User: A tryptophan sits in a loop at the binding site of this target, a TcmI family type II polyketide cyclase from Actinomycetota.

Target sequence: MSDRTLIVARLKPGGADGVARLFAESDASELPRALGVVRRHLYQFHGLYFHYVEFEGDARAAVERARKRADFQKLSDDLQAYVMAYDPATWRTPKDAMAEEFYRWTPEEGAQGPALRAASRPAAARGDA

Starting minibinder: NFYILSEEEKKYFRKLFYKSVREGNYDEFLEELSKYSDEKAEAALAYATFPFFIIAGGLNMPMYEGLRKRLRELLERRR

The two are predicted to dock like this:
């Protein structure tokens, strides 16, 4: 099973080109392999930044190791020239930059999501009696 | 709420955080944050870690939550 995340933030005016150059340079290096990145798509819409990335394997452990790398830290820092929190005045935690997945489907796994797991529980197990 | 941090504080906290990540030791970073009000310390932690979330998103949450727990413990001891 691969890991994935959708990051939501704000692009500074004209920032998309700078972001694309930074990722083009980084994605040509060893960093995406060190992280296990298999796909990266970036979108903009009315100043919003959407970053979809998929990772191969155990991405949590790979990210823990990669955070110590100078190239990971440099990319993180360089991106700050172009990307900022969605709403800096109200942003309080890193979760404010992350979209919540509430539904997923693949031919292998079928339909997945919190609402579907809750609905499939037996009534007796929910303690409704 | 990054709003309550000065530009000098932002640079300082992020530089100290990156150093702590490279060294694998957050003691100095958390001790420095614990010298501020709870609200400012929490904002500084969120600001310093924010760039990592732009690259790897929620895969950074275990680090963030672990640091936040340790910071809150230090803040309570310094009260």
């Amino acid at each position: 099973m691969s890991d994935r995340t959708l990051i939501v933030a704000r692009l500074k005016p004209g920032g998309a080109d700078g972001v694309a150059r930074l990722f083009a340079e980084s994605d040509a290096s060893e960093l995406p392999r060190a992280l296990g990145v298999v796909r990266r798509h970036l979108y903009q819409f009315h100043g919003l930044y959407f970053h979809y990335v998929e990772f191969e394997g155990d991405a949590r452990a790979a990210v823990e190791r990669a955070r110590k790398r100078a190239d990971f830290q440099k990319l993180s820092d360089d991106l700050q020239a172009y990307v900022m929190a969605y709403d800096p005045a109200t942003w309080r935690t890193p979760k404010d930059a992350m979209a919540e997945e509430f539904y997923r489907w693949t031919p292998e796994e079928g339909a997945q999501g919190p609402a579907l797991r809750a609905a499939s529980r037996p009534a007796a197990a929910r303690g409704d009696a | 709420n990054f709003y309550i941090l000065s530009e000098e504080e932002k640079k300082y906290f992020r530089k100290l955080f990156y150093k702590s990540v490279r060294e694998g030791n957050y003691d100095e970073f958390l001790e420095e944050l614990s010298k501020y009000s709870d609200e400012k310390a929490e904002a500084a932690l969120a600001y310093a870690t924010f760039p990592f979330f732009i690259i790897a998103g929620g895969l950074n949450m275990p680090m963030y939550e672990g640091l936040r727990k340790r910071l809150r413990e230090l803040l309570e001891r310094r009260r």

How do the two meet?

Model: That residue, target Trp91, touches binder Phe2, Ala46 and Phe50. The binder's third helix also reaches the target's helices and strands, flanked by its first and fourth helices. All structures and binding effects here are computed, not measured. Each trial is compared with the reference, the best design so far.

User: What do T49I and E65Y do?

Model: They are expected to hurt. Before and after, binder position 49 in the third helix only grazes target Pro94, and position 65 in the fourth grazes target Lys95. These contacts don't explain the loss.

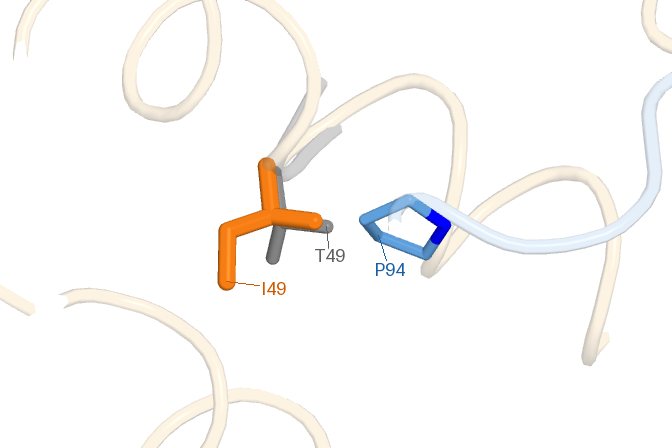
T49I beside target Pro94, with the old side chain gray, the new one orange and target residues blue. Throughout, dashed lines are the polar contacts of just the one model drawn; the text follows the consensus of the predictions, so the two can differ.

User: And F50N with Y64V?

Model: This pair is predicted to be strongly deleterious, leaving no reliable pose. In the reference, binder Phe50 lies against target Gln80, Met84, Ala85 and Trp91, and binder Tyr64 against target Pro94. Losing both rings probably removes important nonpolar contact, though their shares can't be separated.

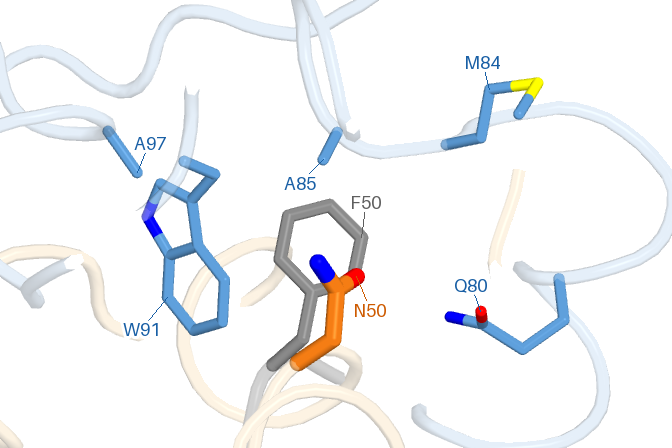
F50N with target Gln80, Met84, Ala85 and Trp91.

User: What about F52N?

Model: It is expected to hurt badly. Binder Phe52 nestles among target Arg67, Phe72, Gln73 and Ser76, and with asparagine the binder cannot be placed confidently. A small polar amide presumably cannot fill the ring's space.

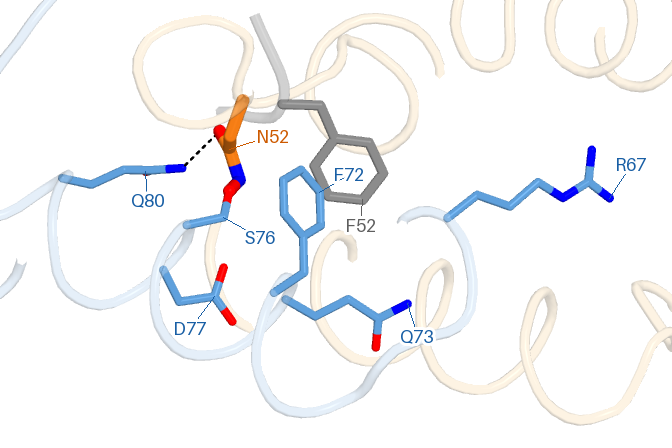
F52N with target Arg67, Phe72, Gln73 and Ser76.

User: How do P51D and M63Y fare?

Model: They are predicted to be highly deleterious, and the pose is uncertain. Binder Pro51 normally touches target Ser76 and Gln80, while binder Met63 meets target Arg67. Burying a charge or adding a bulky ring could each be responsible.

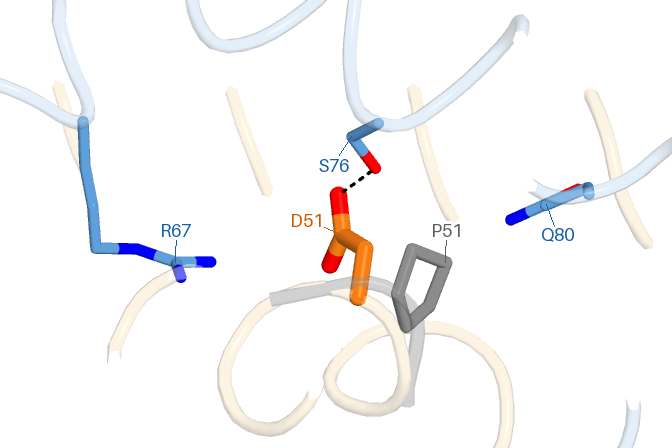
P51D with target Arg67, Ser76 and Gln80.

User: What of F53R with G57A?

Model: These changes are expected to hurt greatly, with no dependable pose. In the reference, binder Phe53 rests on target Pro94 and Met98, a nonpolar patch that probably suits arginine poorly. Binder Gly57, in a loop, skims target Thr5, Ile7 and Met98, where an added methyl might also interfere.

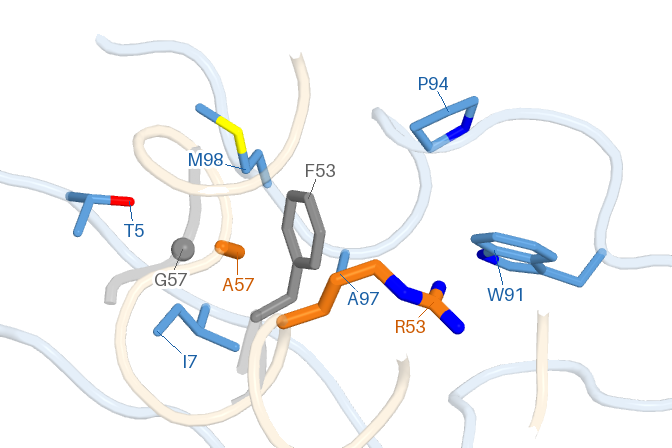
F53R and G57A with target Thr5, Ile7, Pro94 and Met98.

User: And A46F with N60D?

Model: The trial is predicted to be deleterious. Binder Phe46 extends alanine's contact with target Trp91 to Arg92, Thr93 and Pro94, and binder Asp60 turns a hydrogen bond with target Arg67 into a salt bridge. However, binder Asn1 loses its backbone bond to target Trp91, and binder Phe50 leaves target Gln80. The local gains may disturb the wider fit.

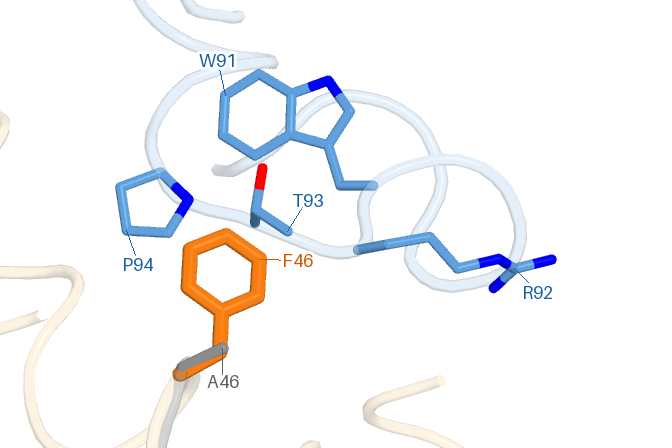
A46F with target Trp91, Arg92, Thr93 and Pro94.

User: What does F2W do?

Model: It is predicted to be neutral. In the binder's opening loop, the larger ring touches target Ala85 instead of Trp91, apparently an even trade.

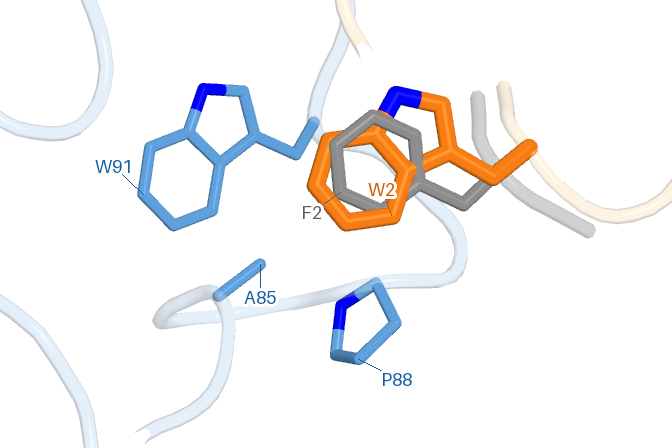
F2W with target Ala85, Pro88 and Trp91.

User: And N1Q with E65Q?

Model: Little difference is expected. Binder position 1 swaps its backbone hydrogen bond with target Trp91 for contact with target Pro88, and binder position 65 loses its faint touch on target Lys95. Neither original interaction seems essential.

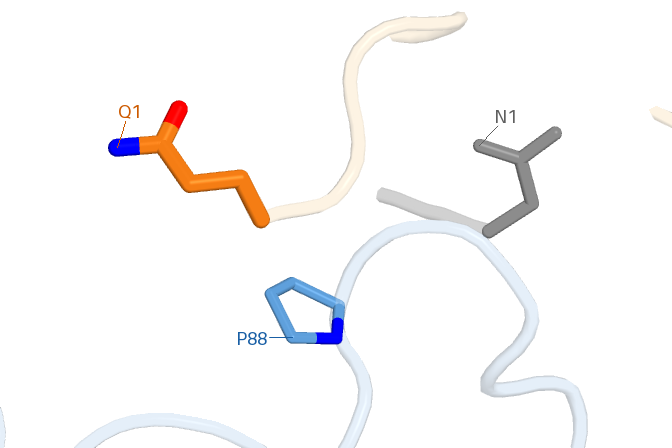
N1Q near target Pro88, with the old binder laid onto the new pose.

User: How about F52W with M63D?

Model: Together they are expected to hurt severely, and no trustworthy pose emerges. Tryptophan may be too large for binder Phe52's space beside target Arg67 and Phe72. Alternatively, aspartate may be a poor substitute for binder Met63's long chain against that arginine, despite the complementary charge.

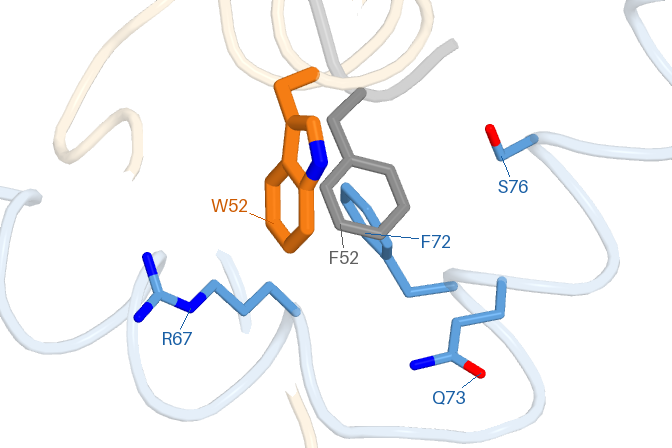
F52W with target Arg67, Phe72, Gln73 and Ser76.

User: What happens with F53I?

Model: This single change is predicted to be strongly deleterious. Binder Ile53 keeps the contact with target Pro94 but loses Met98, and neighboring binder Ile54 leaves target Tyr49. Being hydrophobic seems insufficient here without the ring's reach and shape.

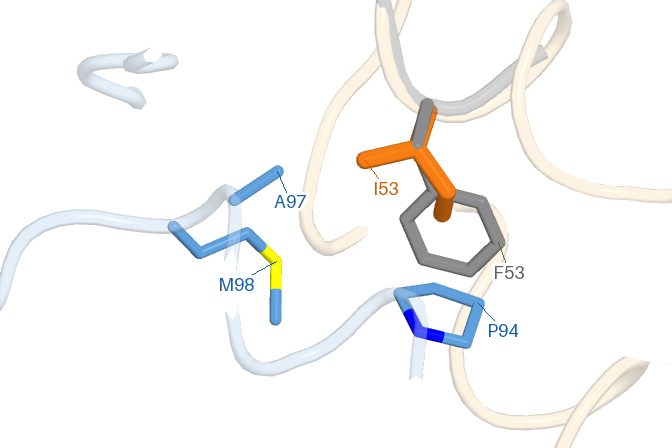
F53I with target Pro94, Ala97 and Met98.

User: And P51S?

Model: The predicted effect is neutral. Binder Ser51 still touches target Ser76 but not Gln80, while binder Arg14 gains a salt bridge to target Asp77. Proline's ring appears dispensable.

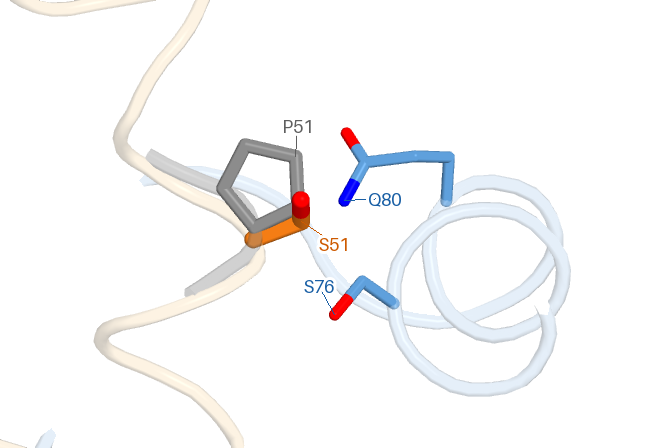
P51S with target Ser76 and Gln80.

User: What about R14K with I54S?

Model: They are expected neither to help nor to hurt, so the starting design remains the reference. Binder Ser54 keeps the backbone bond to target His51, trading contacts with target Tyr49 and Val83 for Leu79 and a hydrogen bond to Gln80. In the binder's first helix, Lys14 forms a salt bridge with target Asp77, which arginine only brushes in the reference. Polar gains may offset lost packing.

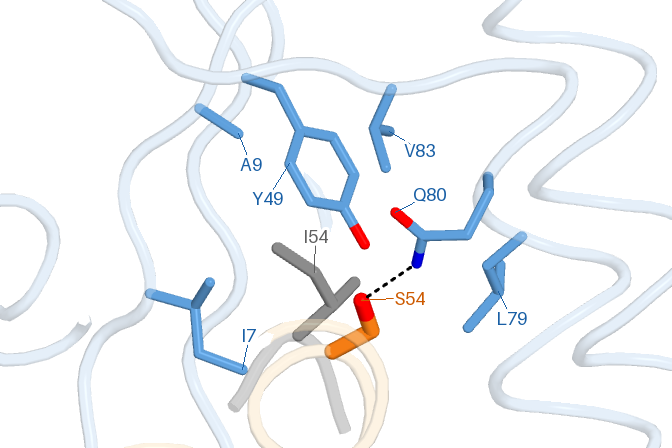
I54S with target Tyr49, Leu79, Gln80 and Val83.

User: What does A43R do?

Model: It is expected to help, and is carried into the reference. Binder Ala43, in the third helix, has no lasting target contact, whereas arginine lies along target Trp91 and Arg92 and hydrogen-bonds to the latter's backbone. That reach apparently outweighs having two positive charges close together.

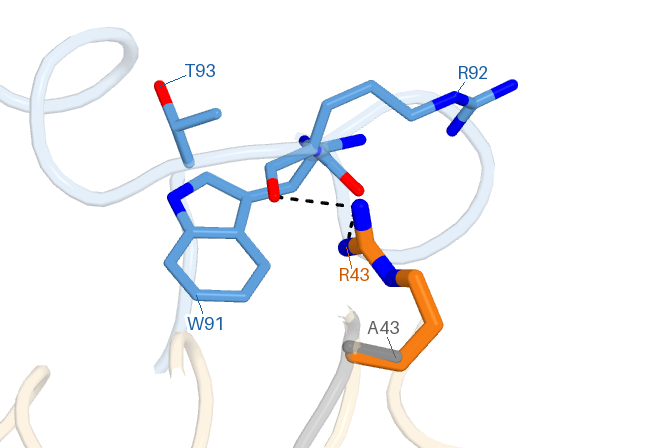
A43R with target Trp91, Arg92 and Thr93.

User: And I55S with G57W?

Model: The prediction is strongly deleterious. Binder Ile55 contacts target Phe72, Leu75, Ser76 and Leu79; serine hydrogen-bonds to that Ser76 but gives up Phe72 and Leu79. Binder Trp57 reaches target Thr5, Val53 and Phe55, while binder Phe53 loses target Met98. Lost hydrophobic contact, crowding by tryptophan, or both may be responsible.

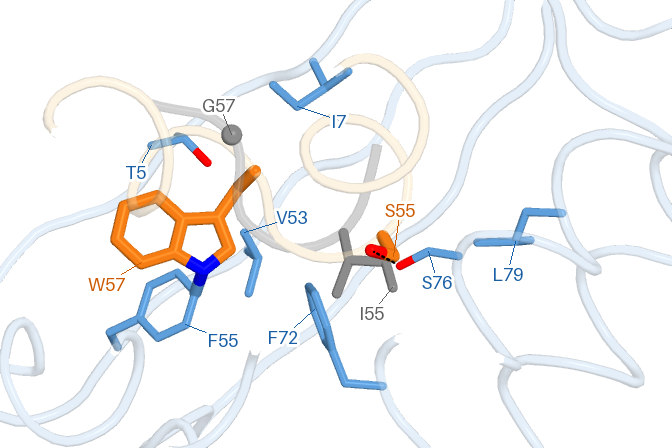
I55S and G57W with target Thr5, Val53, Phe55, Phe72, Ser76 and Leu79.

User: How do V21E and R43V fare?

Model: They are expected to hurt greatly. In the first helix, binder Glu21 gains a salt bridge with target Arg67 but loses valine's contact with target Lys68. Binder Val43 no longer reaches target Trp91 or Arg92. That probably forfeits arginine's benefit, though this trial isolates neither change.

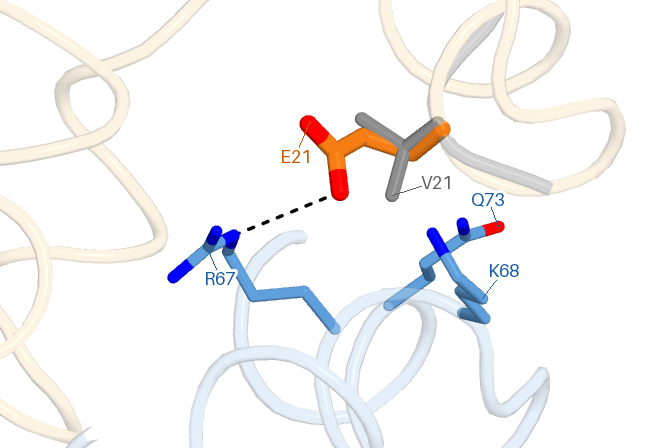
V21E with target Arg67, Lys68 and Gln73.

User: What about P51G with A56L?

Model: The pair is predicted to be beneficial and joins the reference. Binder Leu56 keeps alanine's contact with target Val63 and adds Phe72. Binder Gly51 replaces proline's contacts with a backbone hydrogen bond to target Ser76, which also gains a bond from binder Tyr18. Leucine may fill a hydrophobic gap while glycine lets the helix settle, but neither can be credited alone.

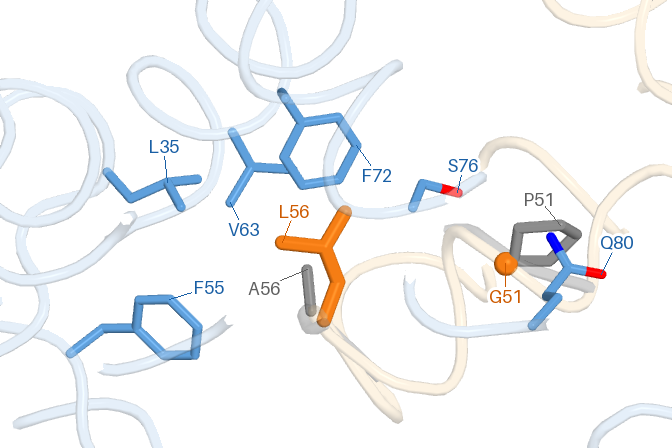
A56L and P51G with target Val63, Phe72, Ser76 and Gln80.

User: Which design is best overall?

Model: The one carrying A43R, P51G and A56L, which is predicted to be far better than the start and has a confidently modelled interface.

Its sequence: NFYILSEEEKKYFRKLFYKSVREGNYDEFLEELSKYSDEKAERALAYATFGFFIILGGLNMPMYEGLRKRLRELLERRR

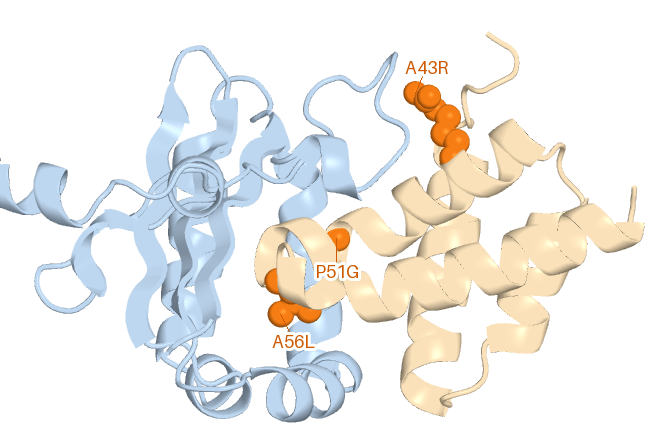
The whole final complex, with the target pale blue, the binder pale orange and side chains that differ from the start as orange spheres.

User: What does this target want from a binder?

Model: The predictions favor a largely hydrophobic third helix. The clearest requirements are binder Phe52, against target Arg67 and Phe72, and binder Phe53, against target Pro94. Paired changes also support an aromatic ring at binder position 50 and aliphatic side chains at 55 and 56. At binder position 43, a long hydrogen-bond donor such as arginine suits the backbone of the target's Trp91 loop. Small uncharged residues fit binder position 51, and positions 1, 2 and 54 show some tolerance.

The predictions disfavor asparagine at binder position 52 and even nonpolar isoleucine at 53. With less certainty, since these changes come in pairs, they also disfavor aspartate at 51, serine at 55, and replacing binder Gly57 or Met63. They favor preserving the core's fit over adding a salt bridge or a larger ring at its expense.